# Designing a minibinder for a Rhodanobacteraceae transcriptional regulator

The target is a transcriptional regulator from Rhodanobacteraceae, possibly just one domain of it.

Target sequence: MSRNPLARLSRQSDATATVFAALGDSTRLSLVLALSRGNRQSIAQLTESKPLTRQAISKHLRILESAGVVSSRREGRENLFALNPQALDELRSYVEQISGQWDASLARLKAFVEK

Starting binder: SNRLARAFRAVADFHAEIGEALSASREMLVMFEDDRPEAARTYSLDEMRRHLRILEAFHGLIKRLEREWRAAQ

Predicted structure:
């Protein structure tokens, strides 16, 4: 296991970039917030409180599902959506690692470059 | 809200730029911790400055994202 915090970024970067892009939209963030309450919800339920069509909500949910942020399960004749709990935990850990651990490495590089 | 979404977008857009800078900077840190003399011969100073600026920019975007994410909870 590497003690160099810069090394960890290279192992996870492509999948993480996809998640950042999926969350880079206000509508998709609001859907994630709605699902964060722990309840599985249908497209109809997720649409009720939004000024968007079911078709628009469905497209956003497919983007989130493709990025691994949500999952769906058929229950009866409906698809129910929920957060993928690991995806957000992994993203938060990634952000916290870079935010908290890169200061020293960058300071050492800066000292070398500036002599 | 919109600030958090923009922070996620900014990180995603910049992420493609960091691969070479990350790899080169990791090698330089290892060489300097080992006090290896070839480190000064392996990388030009201008390239090292460019790599550092790229990583500093990404680090700043991540710190902004962390602040916006915490504020949105």
């Amino acid at each position: 296991m590497s003690r160099n915090p810069l090394a960890r970024l290279s192992r996870q970067s492509d999948a993480t970039a996809t998640v950042f892009a999926a969350l880079g939209d206000s509508t998709r963030l609001s859907l994630v917030l709605a699902l964060s309450r722990g309840n599985r919800q249908s497209i109809a339920q997720l649409t009720e409180s939004k000024p968007l069509t079911r078709q628009a909500i469905s497209k956003h949910l497919r983007i989130l599902e493709s990025a691994g942020v949500v999952s769906s399960r058929r229950e009866g004749r409906e698809n129910l959506f929920a957060l993928n709990p690991q995806a957000l935990d992994e993203l938060r850990s990634y952000v916290e690692q870079i935010s908290g651990q890169w200061d020293a490495s960058l300071a050492r590089l800066k000292a070398f470059v500036e002599k | 809200s919109n600030r958090l979404a923009r922070a996620f977008r900014a990180v995603a857009d910049f992420h493609a730029e960091i691969g070479e800078a990350l790899s080169a900077s990791r090698e330089m840190l290892v060489m300097f911790e080992d006090d290896r003399p070839e480190a000064a011969r392996t990388y030009s100073l201008d390239e090292m400055r460019r790599h550092l600026r790229i990583l500093e920019a990404f680090h700043g975007l991540i710190k902004r994202l962390e602040r916006e994410w915490r504020a949105a909870q």

Every structure and binding effect described here is predicted by computation, not measured.

## F32→Y + F58→Y

The F32→Y + F58→Y mutant should bind the target more avidly than the starting design. In helix 3, Y58 still lies against target W102, and its new hydroxyl hydrogen-bonds to target Y94. In helix 1, Y32 keeps target F112 and also reaches R108. Either substitution could account for the gain, and both carry forward.

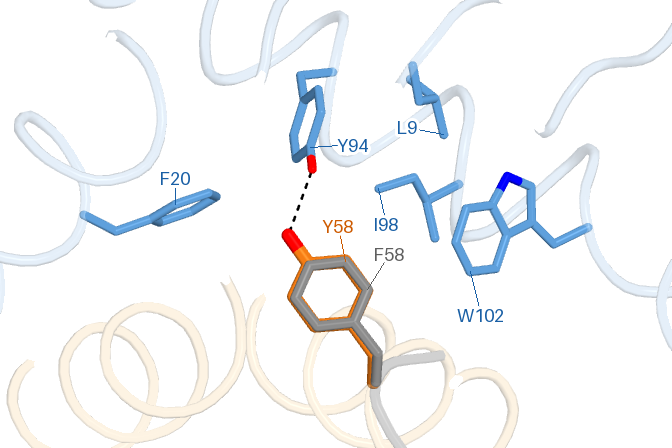
F58→Y beside target Y94 and W102, with the old side chain gray, the new one orange and target residues blue. Each close-up shows one of several predicted models, with close polar atoms joined by dashes; the description keeps to bonds found in a majority of the models.

## W69→Y

According to the prediction, W69→Y makes the binder worse at holding the target. The tryptophan in helix 3 covers target L91 and R92, whereas the smaller tyrosine only grazes R92. That lost packing may contribute, though it need not be the whole explanation. W69 stays.

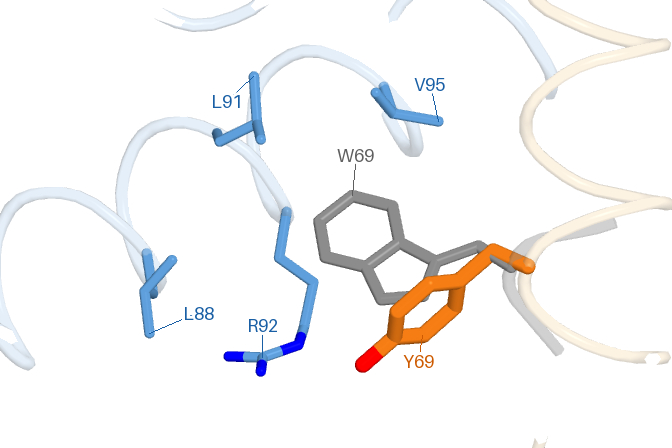
W69→Y near target L91 and R92.

## I62→F

For the I62→F variant, we'd expect binding to be much weaker than that of the best design so far. Phenylalanine adds target F20 and Y94 to the isoleucine's neighbors, V95, I98 and S99, but hydrogen bonds disappear at distant binder residues N2 and R49. The ring probably crowds its site and disturbs the wider fit, so touching more residues need not help.

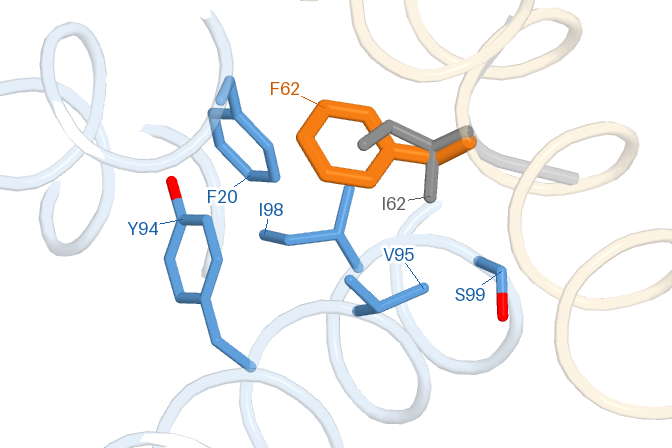
I62→F among target F20, Y94, V95, I98 and S99.

## A5→M + Y58→L

The A5→M + Y58→L mutant should bind far less avidly than the best design so far. It cannot be placed reliably on the target. Methionine adds bulk where alanine sat against target D25 and S26, and leucine cannot hydrogen-bond to target Y94. Either could be responsible.

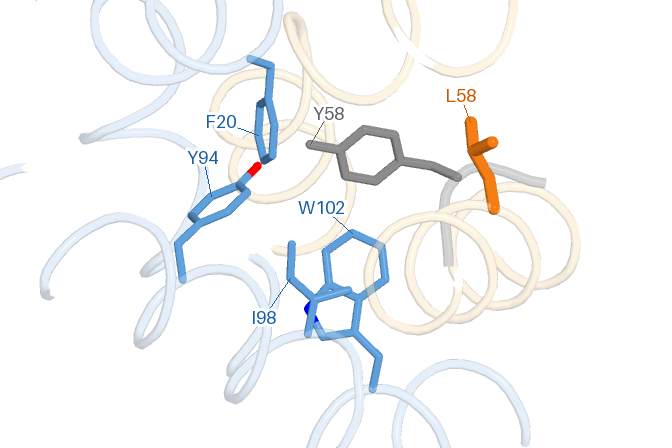
Y58→L near target Y94 and W102, with the variant overlaid on the earlier pose.

## R53→K + E66→G

According to the prediction, R53→K + E66→G leaves the binder about as good at holding the target. Position 53 makes no lasting contact with either side chain. Glycine gives up the glutamate's hydrogen bond to target S99 and most contact with V95, but also removes a negative charge near target E96. These effects may cancel. Neither substitution is kept.

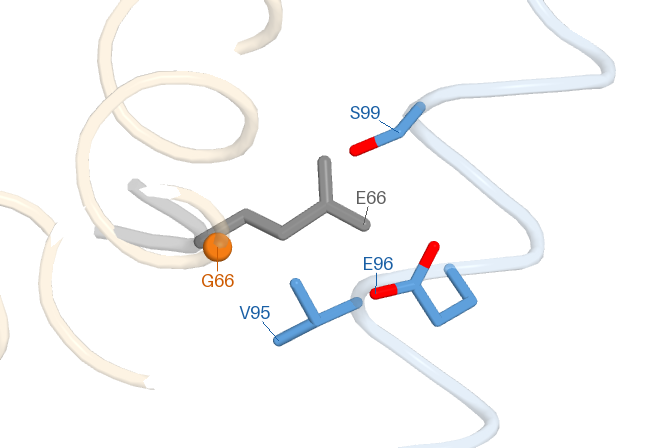
E66→G beside target V95, E96 and S99.

## L4→V + R36→P

For the L4→V + R36→P variant, we'd expect stronger binding than for the best design so far. Valine touches target L29 just as leucine did, and position 36, in helix 2, has no persistent target contact before or after. Binder Y43 newly meets target F112, but the contacts offer no clear explanation. Both substitutions carry forward.

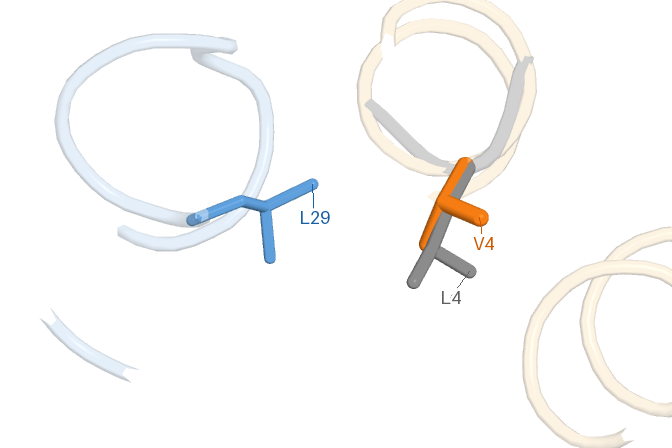
L4→V next to target L29.

## V11→A

The V11→A mutant should bind less avidly than the best design so far. Both side chains touch target F20 from helix 1, but alanine presumably buries less of the ring's nonpolar surface. V11 stays.

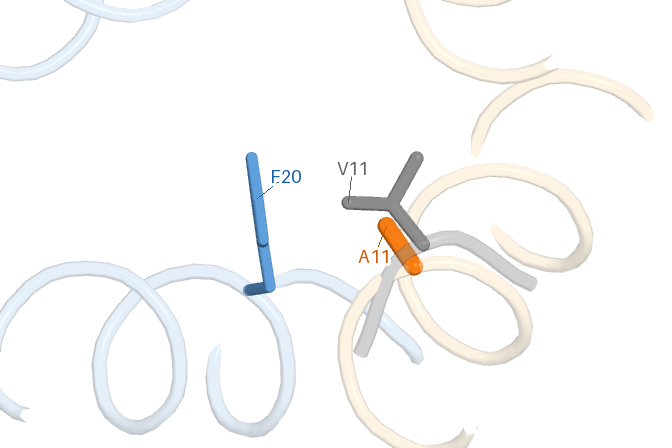
V11→A against target F20.

## S25→M + R26→Q

According to the prediction, S25→M + R26→Q makes the binder much worse at holding the target. Methionine rests on target L109, which serine only brushed. Glutamine stays near target N4 and A7, but the backbone hydrogen bond to N4 disappears. Binder L29 also loses target R108, suggesting a disturbance along helix 1 that either substitution could cause.

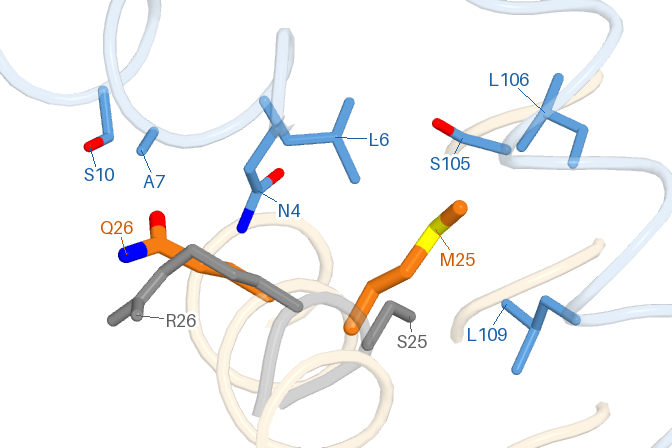
S25→M and R26→Q near target N4, A7 and L109.

## Y32→F + L65→I

For the Y32→F + L65→I variant, we'd expect binding to fall far below that of the best design so far. Phenylalanine keeps target F112 and adds R108 and L109, while isoleucine keeps target F20. Elsewhere, binder L22 loses target L6 and L9. The missing hydroxyl or isoleucine's branching might alter how the helices sit, but the local contacts do not explain the drop.

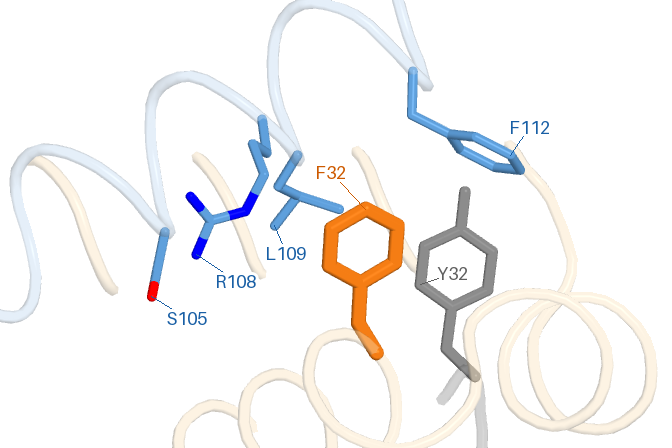
Y32→F near target R108, L109 and F112, with the old binder overlaid on the new pose.

## A12→V

The A12→V mutant should bind less avidly than the best design so far. Valine meets the same target residues as alanine, F20 and A21. This part of helix 1 likely sits too close to the target for a branched side chain. A12 stays.

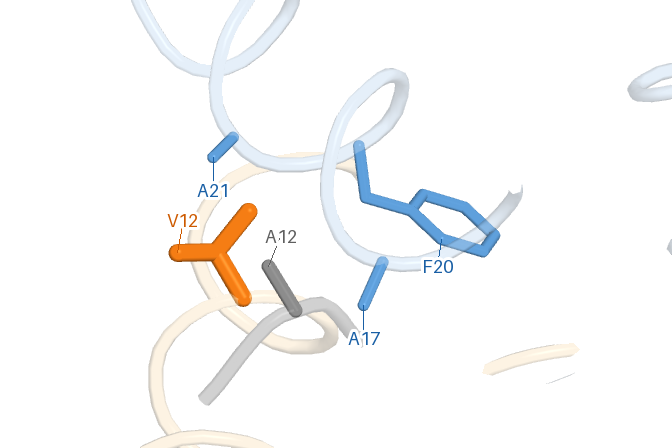
A12→V against target F20 and A21.

## F8→E + L22→Y

According to the prediction, F8→E + L22→Y makes the binder far worse at holding the target. No dependable bound arrangement emerges. Binder F8 had nestled among target F20, L23, L29 and L91, a nonpolar pocket where burying a charge should be costly. Tyrosine might also crowd target L6, L9 and W102, which surrounded binder L22, so the cause remains open.

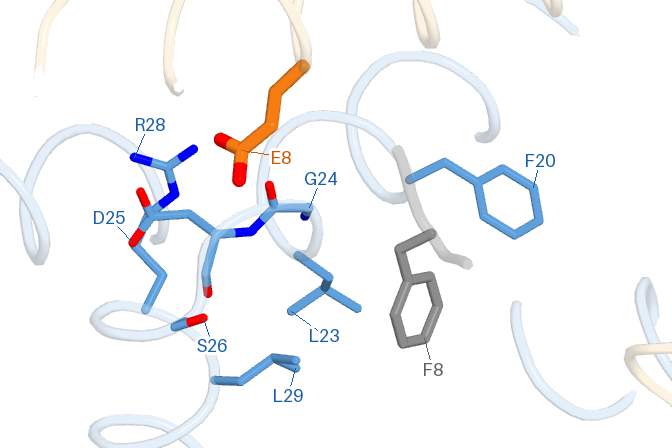
F8→E near target F20, L23 and L29, with the variant overlaid on the earlier pose.

## L22→N + L29→S

For the L22→N + L29→S variant, we'd expect much weaker binding than for the best design so far. Position 22 trades target L6, L9 and W102 for S10. Position 29 leaves target S105, R108 and L109 for A7 and a backbone hydrogen bond to N4. These small polar side chains probably cannot replace the leucines' hydrophobic packing.

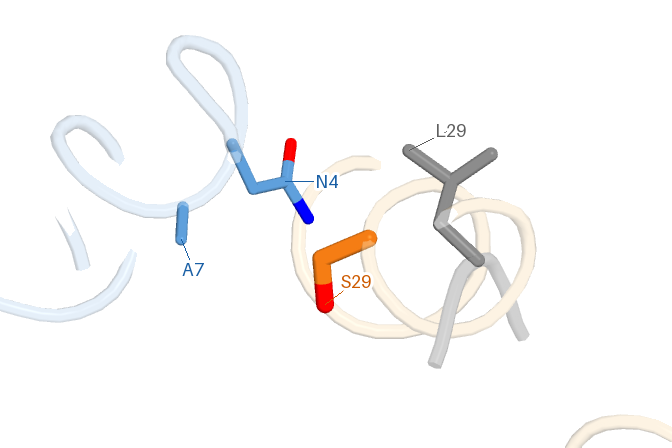
L29→S near target N4 and A7, with the old binder overlaid on the new pose.

## E56→Y

The E56→Y mutant should bind more avidly than the best design so far. Glutamate in helix 3 only skims target L106 and K110. Tyrosine lies against both and hydrogen-bonds to the L106 backbone, plausibly because its ring offers a broad surface with a polar tip. Helix 1 also changes partners, with binder R26 now reaching target Y94 and W102, so part of the gain may be indirect. Y56 carries forward.

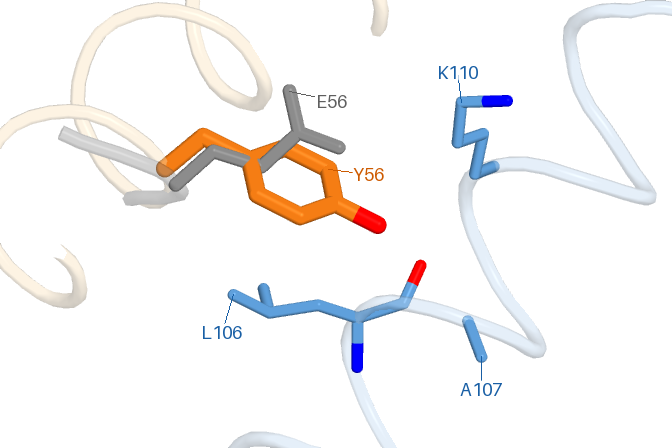
E56→Y beside target L106 and K110.

## L29→P + V30→I

According to the prediction, L29→P + V30→I makes the binder worse at holding the target. Binder L29, by now against target L6, W102, S105 and L106, loses its hold as proline. Position 30 moves from target L6 and A7 to L109 and F112, which binder Y32 leaves. Proline lacks the backbone NH that a helix needs, making it the likelier cause, though it is not tested alone.

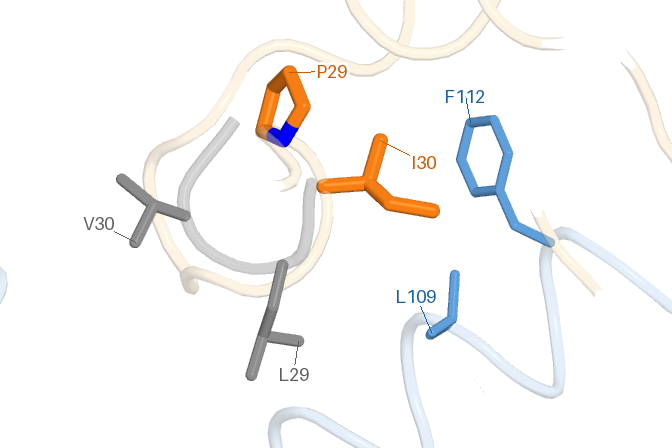
L29→P and V30→I with target L109 and F112, the old binder overlaid on the new pose.

## A5→M + Y32→L

For the A5→M + Y32→L variant, we'd expect far weaker binding than for the best design so far. Methionine keeps target S26 but swaps D25 for L29. Leucine retains target L109 while losing R108 and F112. Both variants containing M5 fare badly, but each also removes a tyrosine, so methionine's role is unsettled.

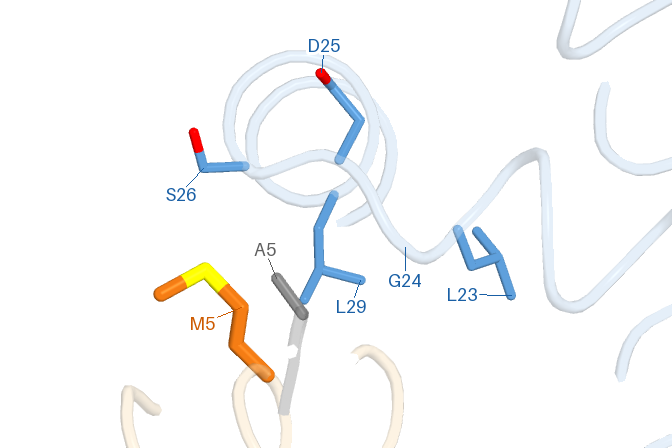
A5→M near target D25, S26 and L29.

## R26→N + Y58→Q

The R26→N + Y58→Q mutant should bind much less avidly than the best design so far. Arginine lay along target L9, S10 and W102, hydrogen-bonding to S13, Y94 and the L9 backbone. The binder now shifts, and the shorter asparagine meets target N4 and A7 instead. Glutamine keeps the hydrogen bond to target Y94 but loses W102. Lost packing at either position could explain the decline.

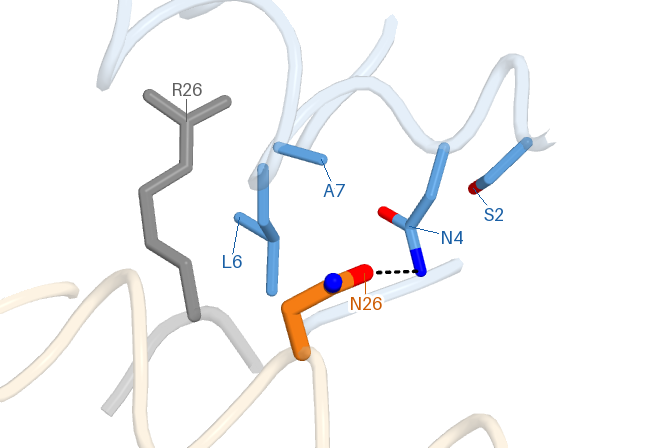
R26→N near target N4 and A7, with the old binder overlaid on the new pose.

## R26→M + W69→L

According to the prediction, R26→M + W69→L makes the binder no better or worse at holding the target. Methionine loses the arginine's hydrogen bonds but still lies along target L9, S10 and W102. Leucine lets go of target L91 and R92, so lost packing there cannot simply explain the W69→Y result, unless methionine compensates here. Neither substitution is kept.

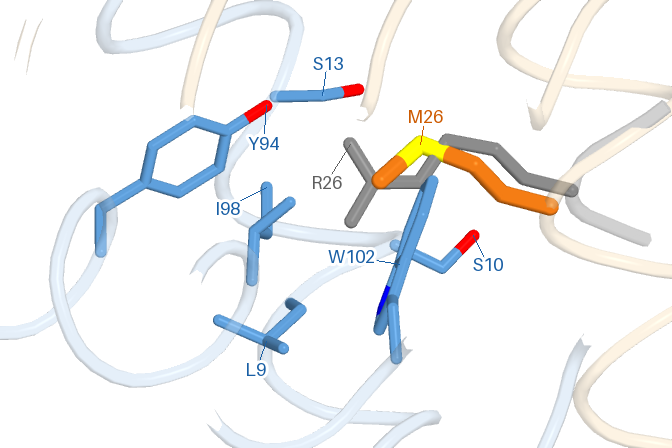
R26→M among target L9, S10, S13 and W102.

## R26→K

For the R26→K variant, we'd expect binding on par with the best design so far. Lysine keeps contact with target S10 and W102 and the hydrogen bond to Y94, but loses L9 and S13. Alongside methionine, this suggests that a long, flexible side chain matters more than arginine's particular hydrogen bonds. R26 stays.

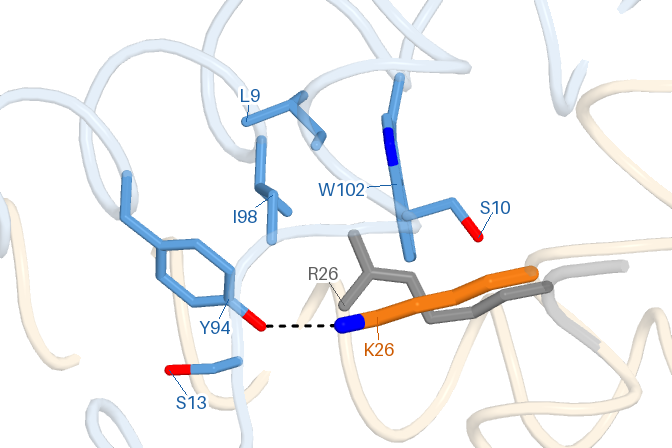
R26→K near target S10, Y94 and W102.

## The best design

The best design overall carries L4→V + F32→Y + R36→P + E56→Y + F58→Y. It is predicted to bind far better than the starting design, with a confidently modelled interface.

Final binder: SNRVARAFRAVADFHAEIGEALSASREMLVMYEDDPPEAARTYSLDEMRRHLRILYAYHGLIKRLEREWRAAQ

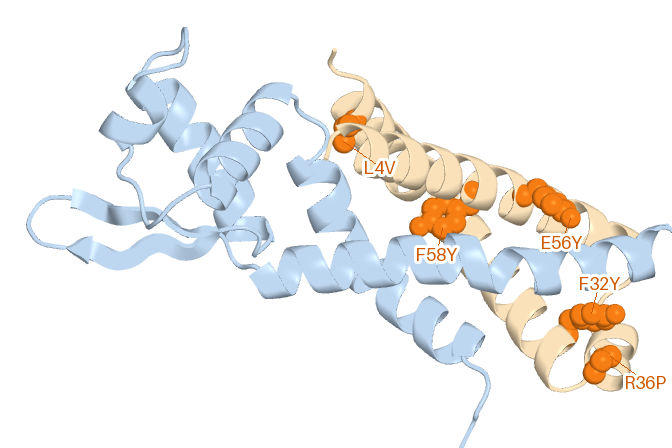
The final complex, with the target pale blue, the binder pale orange and side chains that differ from the start as orange spheres.

## What this target wants

The predictions favor closely fitted nonpolar side chains on binder helices 1 and 3. Around target F20, that means aromatic F8, medium-sized V11 and small A12, with L65 alongside. Binder I62 suits target V95 and I98, while binder L29 covers target L6, W102 and L106.

They also favor tyrosine where a ring can both pack and hydrogen-bond: position 56 at target L106, and position 58 at target Y94 and W102. Binder Y32 covers target R108, L109 and F112. Only Y56 is supported by a single substitution. Position 26 appears to accept several long side chains, positions 53 and 66 seem tolerant, and tryptophan is preferred to tyrosine at 69.

The predictions argue against extra bulk at binder positions 12 and 62 and against shrinking 11. Paired substitutions warn, less conclusively, against a charge at 8, methionine at 5, small polar residues at 22 and 29, proline at 29, and removing the rings at 32 or 58.